# Designing a minibinder for an archaeal PIN domain protein

The target is a putative nucleic acid-binding protein from Archaea that contains a PIN domain.

Target sequence: MTLYDSSFLIDYLHGEPAPVEYAETHATDQAKTIHLVSYEVYLGELHKSGEPDFDAVSAALDWVTVVNYQSGQTSRHAAELMARLHDAGTPLGTIDGYITAAAWEMNETLATRDADFDTPAVRDEIDVDLV

Starting binder sequence: MLSIEEYRRLAEPLAERLERATRLSPEDRRIARLFARVFRRAAEAYARRGDEARARRLFFRARQLEIGAEYGSPRAVWIQAKAFIWFLEEIERE

Here is the predicted structure of the unmutated complex.
């Protein structure tokens, strides 16, 4: 099963062929994201040209479940992960660190358009599909 | 049943119209439901031939069109109108 990040979902909403085809292939069982990603997607909708339409975005992403992945361990795991990535010379931004930690804790493949996840250090922690 | 070219003449204007649309017209909803039926029939045919992976992809597309038509989401329908055009191209190559 797959955890989707903002870069993936934004390009999916833009109709990019690769994310659309990937979703069709992999979203048959529980496609997931986290609330921080959902927040970034809605921010993108607010900043596009034209009028924002959150209901249209939500309907277009009906195939994705937003999970509340915030246990008492998630913050610790994310911090420990970021320390390892920093030591490897490949730090991630705060939200990307939480996304990576969530994928690690849930044992999910991360589907992303962002090459910042495509490093040996990140791939040592999780499975990454760079779409 | 429409020909590939007749379906294309519905799908291309729909995709162009919906790219920046804020709502679906009744005609847009009707076309989306038509495309959903086409995807479901194709999916059922692939399932009968044992091609479960292709069947699942086409059922996914049909479901997204049905949701988009029901909730009035131009974005959901637009994404799948583009997928319908790709589908027509794939059929022509087969």
């Amino acid at each position: 099963m797959t955890l989707y990040d903002s870069s993936f979902l934004i390009d999916y909403l833009h109709g990019e062929p690769a994310p659309v085809e990937y979703a069709e292939t992999h979203a048959t069982d529980q496609a997931k994201t986290i609330h921080l990603v959902s927040y970034e997607v809605y921010l993108g909708e607010l900043h596009k040209s034209g009028e924002p339409d959150f209901d249209a975005v939500s309907a277009a992403l009906d195939w994705v479940t937003v999970v509340n992945y915030q246990s008492g361990q998630t913050s610790r795991h994310a911090a420990e992960l970021m320390a390892r990535l920093h030591d490897a010379g490949t730090p991630l931004g705060t939200i990307d660190g939480y996304i990576t930690a969530a994928a690690w804790e849930m044992n999910e493949t991360l589907a992303t358009r962002d090459a910042d996840f495509d490093t040996p250090a990140v791939r040592d922690e999780i499975d990454v599909d760079l779409v | 049943m429409l020909s590939i070219e007749e379906y294309r003449r519905l799908a291309e204007p729909l995709a162009e119209r919906l790219e920046r649309a804020t709502r679906l017209s009744p005609e847009d909803r009707r076309i989306a439901r038509l495309f959903a039926r086409v995807f479901r029939r194709a999916a059922e045919a692939y399932a009968r031939r044992g091609d479960e992976a292709r069947a699942r992809r086409l059922f996914f597309r049909a479901r997204q069109l049905e949701i988009g038509a029901e909730y009035g989401s131009p974005r959901a329908v637009w994404i799948q109108a583009k997928a319908f055009i790709w589908f027509l191209e794939e059929i022509e190559r087969e």

All structures and binding outcomes here are computed predictions, not measurements.

## Binder helices 3 and 4

Problem: How does the starting binder respond to Thr22Ile in a loop, with Phe60Trp and Gln64Ser in helix 3?

Solution: It is predicted to bind far worse, with no reliable docking. Phe60 lay against target Glu24, Ala27 and Trp63, Gln64 against Trp63, and Thr22 grazed Asp53. Tryptophan may crowd this patch while serine underfills it.

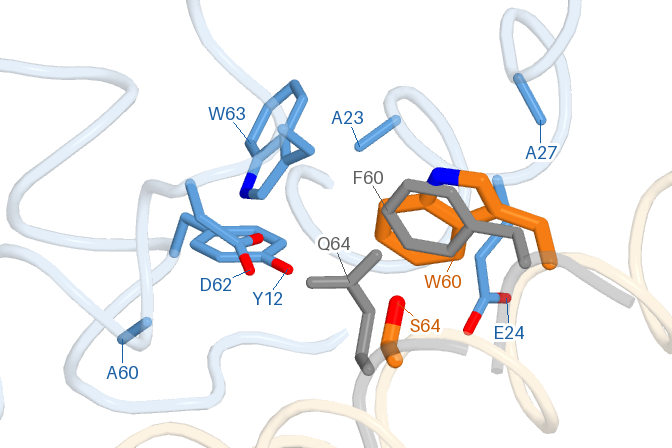
Phe60Trp and Gln64Ser near target Glu24, Ala27 and Trp63, with old side chains gray, new ones orange and target residues blue. The close-ups each come from a single predicted structure, whose polar contacts are dashed; the discussion ignores those that don't recur across predictions.

Problem: What do Arg75Thr, Lys82Glu and Ala83Phe in helix 4 do?

Solution: The modelled interface deteriorates sharply, leaving the pose uncertain. Arg75 contacted target Leu13 and Ala60, Lys82 hydrogen-bonded to the Gly15 backbone, and Ala83 brushed Glu24. Glutamate cannot donate lysine's hydrogen bond, and phenylalanine may not fit.

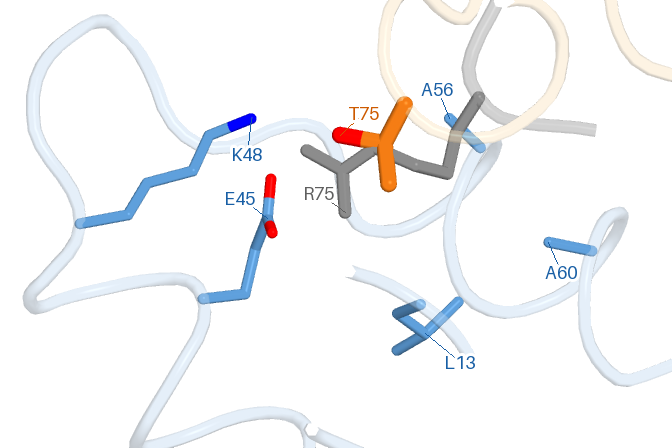
Arg75Thr near target Leu13, Lys48 and Ala60.

Problem: What happens with Arg61Met in helix 3 and Arg75Leu in helix 4?

Solution: The variant is predicted to bind better and becomes the baseline. Met61 retains packing against target Glu24, whose salt bridge passes from binder Arg61 to Arg57. Leu75 meets target Val57 and Ala60, removing a positive charge near Lys48, which plausibly eases repulsion. Binder Gln80 also gains a hydrogen bond to target Tyr12.

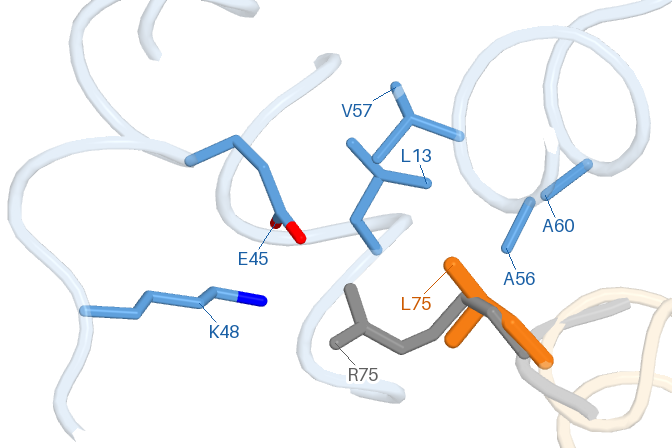
Arg75Leu near target Lys48, Val57 and Ala60.

Problem: How does Ala83Ile alone fare in helix 4?

Solution: The predicted effect is strongly negative, and no dependable complex emerges. Ala83 only skimmed target Val20 and Glu24, so the gap may be too tight for branched isoleucine.

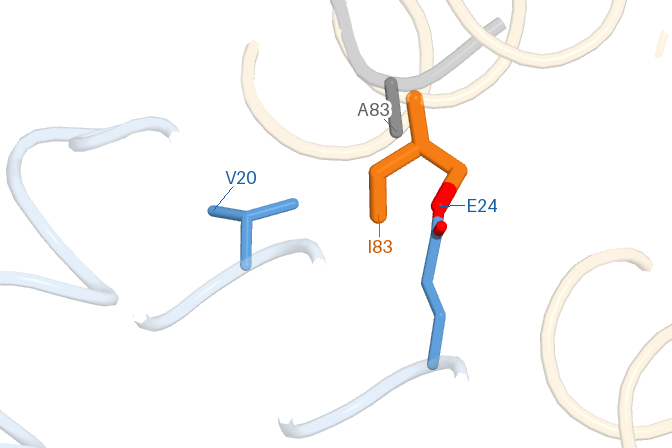
Ala83Ile beside target Val20 and Glu24.

## Around target Asp62 and Trp63

Problem: What follows from Phe60Leu, Arg63Val and Ile67Pro in helix 3?

Solution: They are predicted to diminish binding greatly, leaving no credible pose. Phe60 covered target Ala23, Glu24, Ala27 and Trp63, Ile67 met Ala59 and Asp62, and Arg63 grazed Asp62. Leucine offers less surface, and a mid-helix proline could disrupt the backbone.

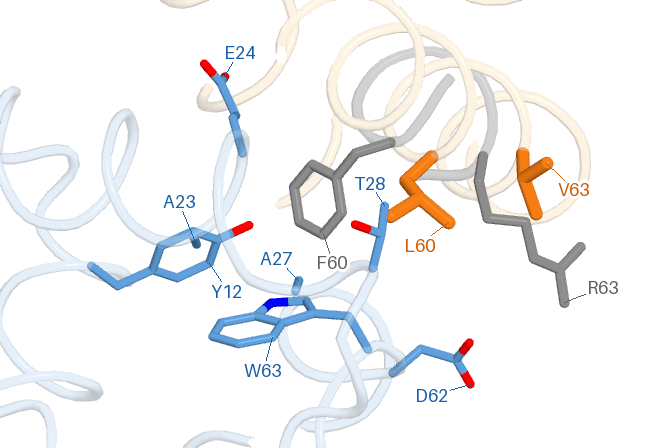
Phe60Leu and Arg63Val overlaid on the earlier pose, near target Glu24, Asp62 and Trp63.

Problem: What about Ile67Asn alone?

Solution: It is predicted to be neutral, and the baseline stands. Isoleucine packed against target Ala59 and Asp62. Asparagine loses Ala59 but hydrogen-bonds to Asp62, apparently an even trade.

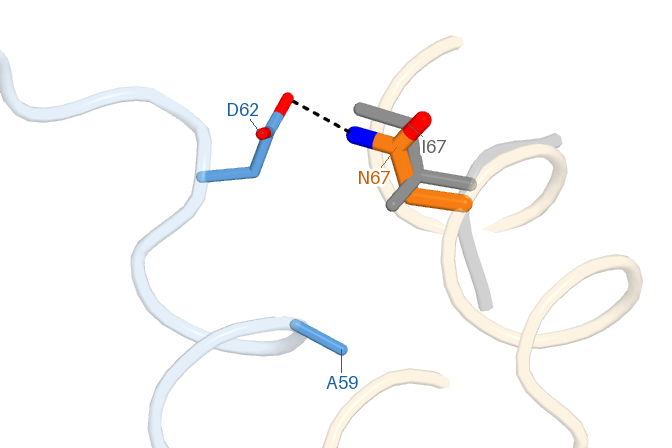
Ile67Asn beside target Ala59 and Asp62.

Problem: How do Phe60Leu in helix 3 and Lys82Met in helix 4 combine?

Solution: The pair is predicted to be highly deleterious, with docking unresolved. It removes the ring against target Trp63 and the amine bonded to the Gly15 backbone. Either loss could be responsible.

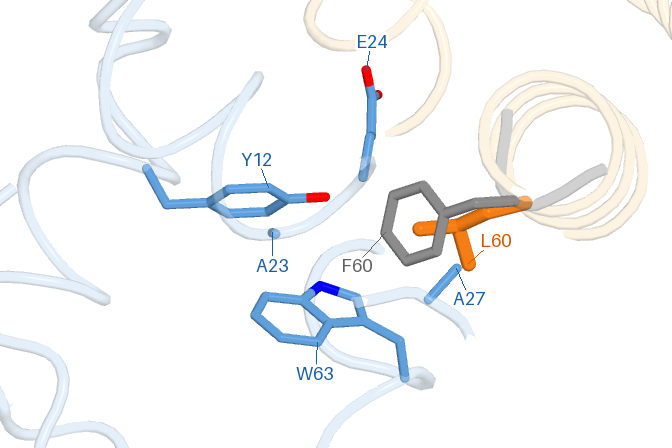
Phe60Leu near target Ala23, Glu24, Ala27 and Trp63.

Problem: What do Thr22Arg in the loop, Tyr71Arg in helix 3 and Ala76Pro in helix 4 do?

Solution: They are predicted to boost binding, and all enter the baseline. Tyr71 hardly reached target Ala59, whereas Arg71 packs there and forms a salt bridge with Asp62. Pro76 adds target Ala59 to alanine's Ala60 contact, and proline often suits the start of a helix. Arg22 merely grazes target Glu51. The variant advances despite losing the Gln80 hydrogen bond and binder Ile79's contact with target Leu13.

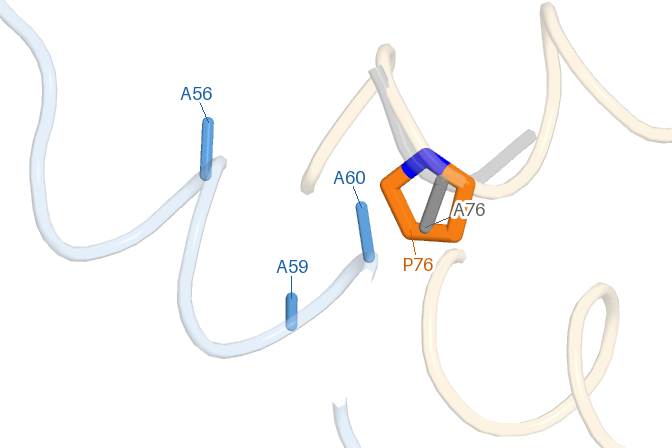
Ala76Pro beside target Ala56, Ala59 and Ala60.

Problem: What is the effect of Ile67His in helix 3 with Leu75Ala and Gln80Asn in helix 4?

Solution: This variant is predicted to bind worse. His67 keeps isoleucine's partners, and position 80 remains marginal. However, Ala75 scarcely reaches target Ala56 and Ala60, which leucine covered, and binder Arg71 loses its salt bridge. Reduced nonpolar packing may contribute.

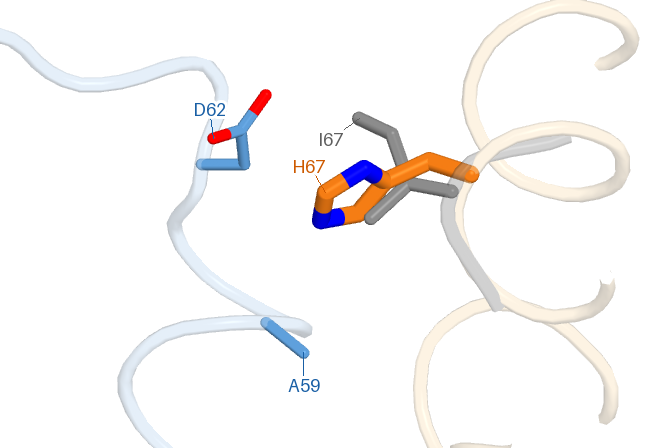
Ile67His beside target Ala59 and Asp62.

## Along target Tyr12 to Glu24

Problem: How do Met61Asn in helix 3 and Lys82His and Trp86Ile in helix 4 fare?

Solution: The predicted effect is negative. Asn61 swaps packing for a hydrogen bond with target Glu24. His82 loses the Gly15 backbone bond, and Ile86 leaves the target's Pro17 and Val20, suggesting that both replacements lack reach.

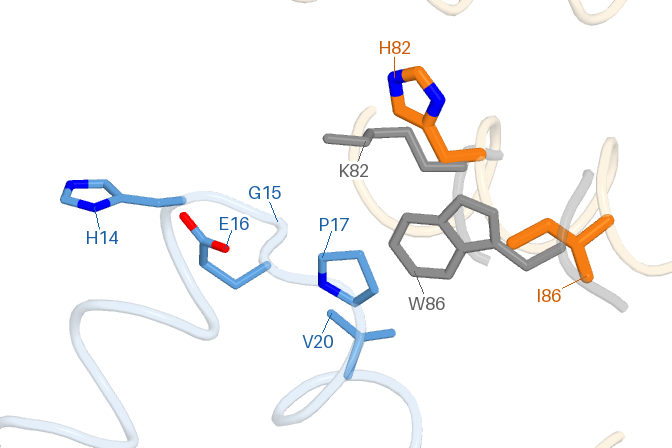
Trp86Ile and Lys82His near target Gly15, Pro17 and Val20.

Problem: What does Arg56Ile in helix 3 do?

Solution: It is predicted to diminish binding severely, with no trustworthy pose. Arg56 only brushed target Glu24, so the contacts do not explain this. Its charge or its support for the helix may matter.

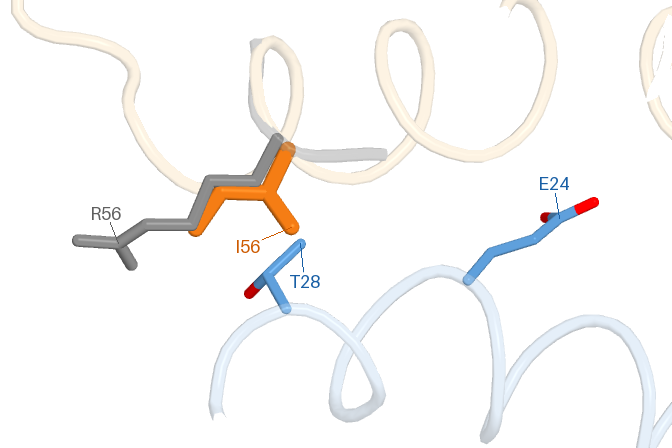
Arg56Ile overlaid on the earlier pose, near target Glu24 and Thr28.

Problem: What if Met61Arg and Arg71Tyr restore two original helix 3 residues?

Solution: The modelled interface deteriorates greatly. Arg61 regains its salt bridge with target Glu24, while Tyr71 loses arginine's hold on Ala59 and Asp62. Binder Arg63 and Gln64 gain contacts too, so added polar bonds do not guarantee a better prediction.

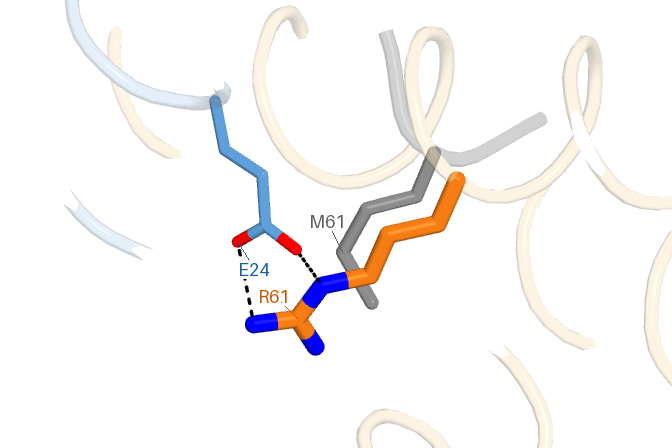
Met61Arg beside target Glu24.

Problem: What follows from Arg22Gln in the loop with Gln80Arg and Ala83Lys in helix 4?

Solution: The combination is predicted to be deleterious. Arg80 turns faint contacts into a hydrogen bond with target Tyr12 and a salt bridge with Glu24, against which Lys83 also packs. Gln22 has no stable contact. Binder Trp86 loses target Pro17 and Val20, perhaps because the longer side chains displace helix 4.

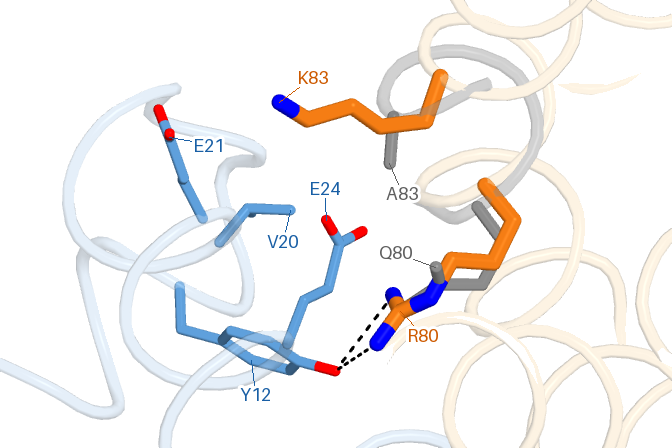
Gln80Arg and Ala83Lys near target Tyr12, Val20 and Glu24.

Problem: And Gln80Met alone?

Solution: It is predicted to be beneficial and joins the baseline. Glutamine grazed target Tyr12 and Glu24, while methionine grazes Tyr12 and Val20. Binder Phe60 now reaches target Tyr12, and Ile79 regains Leu13, so this flexible nonpolar residue may help its neighbours settle.

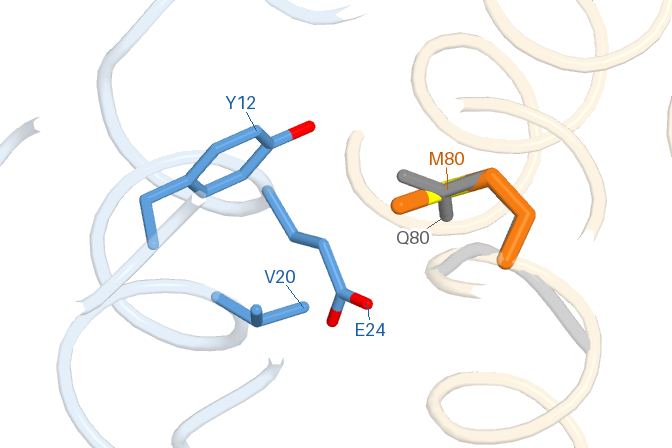
Gln80Met near target Tyr12, Val20 and Glu24.

## Across the two-helix face

Problem: What do Gln64Ile and Ile67Ser in helix 3 do?

Solution: The variant is predicted to bind much worse. Ile64 still meets target Trp63, now joined by binder Arg63, but Ser67 barely reaches Ala59 and Asp62. Serine may be too short to provide either isoleucine's packing or asparagine's hydrogen bond, though Ile64 could also contribute.

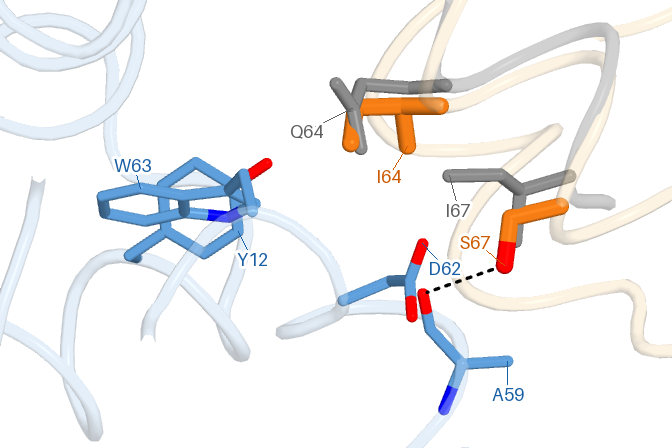
Ile67Ser and Gln64Ile near target Ala59, Asp62 and Trp63.

Problem: How do Arg22Lys in the loop, Phe60Tyr in helix 3 and Leu75Val in helix 4 fare?

Solution: The predicted effect is heavily negative. Tyr60 keeps most of phenylalanine's packing and hydrogen-bonds to target Tyr12 and Trp63. Val75 loses target Ala56, and Lys22 stays peripheral. Burying a hydroxyl or shortening position 75 may cost more than the new bonds return.

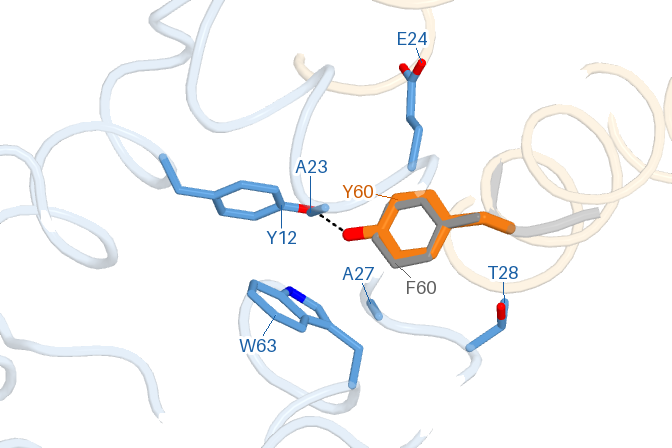
Phe60Tyr near target Tyr12, Glu24 and Trp63.

Problem: What happens with Leu75Asp, Ile79Phe and Trp86His in helix 4?

Solution: Predicted binding is far worse, and the binder's placement is uncertain. Leu75 covered target Ala56 and Ala60, Ile79 met Tyr12, Leu13 and Val20, and Trp86 met Pro17 and Val20. These largely nonpolar patches probably suit charge or altered shapes poorly.

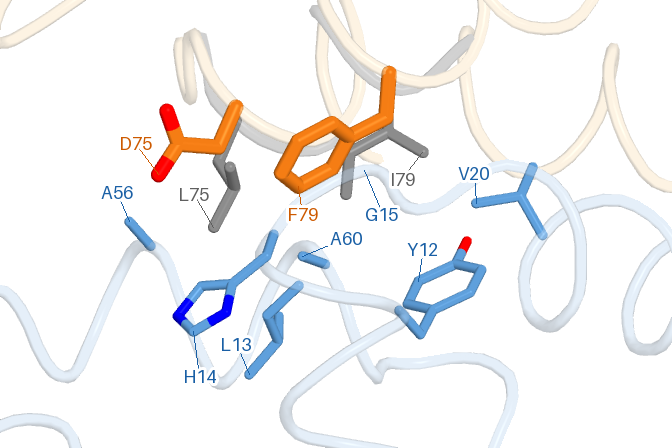
Ile79Phe and Leu75Asp overlaid on the earlier pose, near target Tyr12, Leu13, Val20 and Ala60.

Problem: What does Arg71Lys in helix 3 change?

Solution: Predicted binding is about the same, and the baseline keeps arginine. Lysine loses the salt bridge with target Asp62 and only skims Ala59. The bridge therefore seems dispensable, at least while the positive charge remains.

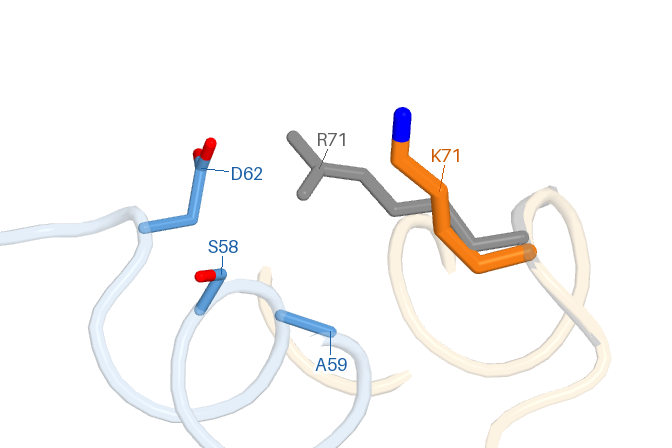
Arg71Lys near target Ala59 and Asp62.

Problem: What is the effect of Trp78Leu in helix 4?

Solution: It is predicted to diminish binding. Leucine loses tryptophan's contact with target His14 and Gly15, and binder Lys82 loses its backbone bond, although Arg57 gains a salt bridge with target Glu21. The broad ring probably helps seat the binder against this loop.

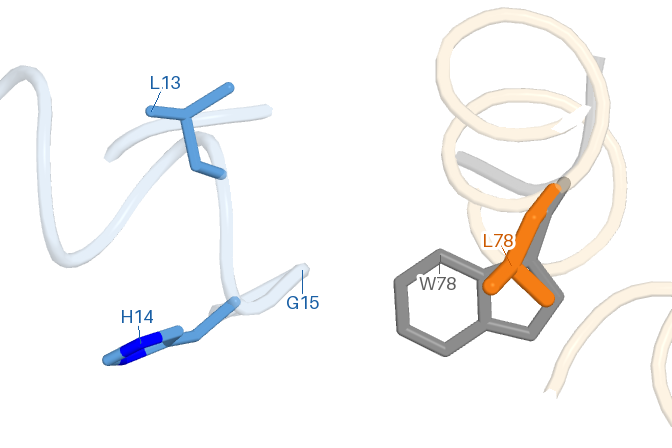
Trp78Leu near target His14 and Gly15.

## What this target wants

The best design carries Thr22Arg, Arg61Met, Tyr71Arg, Arg75Leu, Ala76Pro and Gln80Met, and is predicted to bind far better than the start.

Final binder sequence: MLSIEEYRRLAEPLAERLERARRLSPEDRRIARLFARVFRRAAEAYARRGDEARARRLFFMARQLEIGAERGSPLPVWIMAKAFIWFLEEIERE

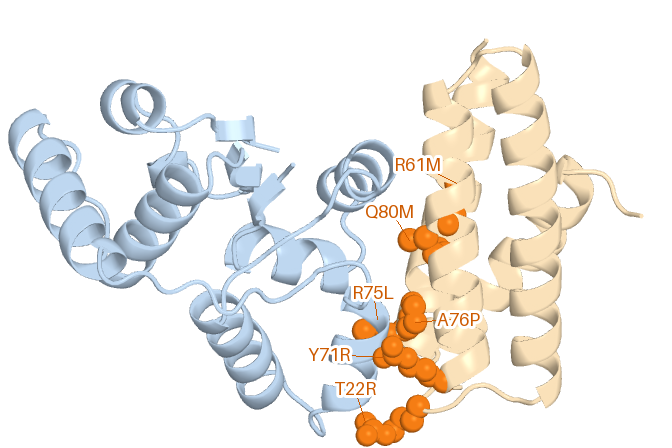
The final complex, with the target pale blue, the binder pale orange and side chains that differ from the start as orange spheres.

On binder helix 3, the predictions favor Phe60 between target Tyr12 and Trp63, Gln64 against Trp63, and Arg57 and Met61 against Glu24. Near target Asp62, position 67 accepts isoleucine or asparagine, and position 71 arginine or lysine.

On helix 4, they favor nonpolar Leu75 and Pro76 over the target's alanines, with Ile79 and Met80 near Tyr12 and Val20. Broad rings at 78 and 86 flank Lys82, which donates a hydrogen bond to the target's Gly15 backbone.

Single mutations argue against isoleucine at 56 or 83 and leucine at 78. Combined mutations suggest, less firmly, avoiding replacements for Phe60, short or charged residues at 75, and extra polar bonds that come at the expense of packing.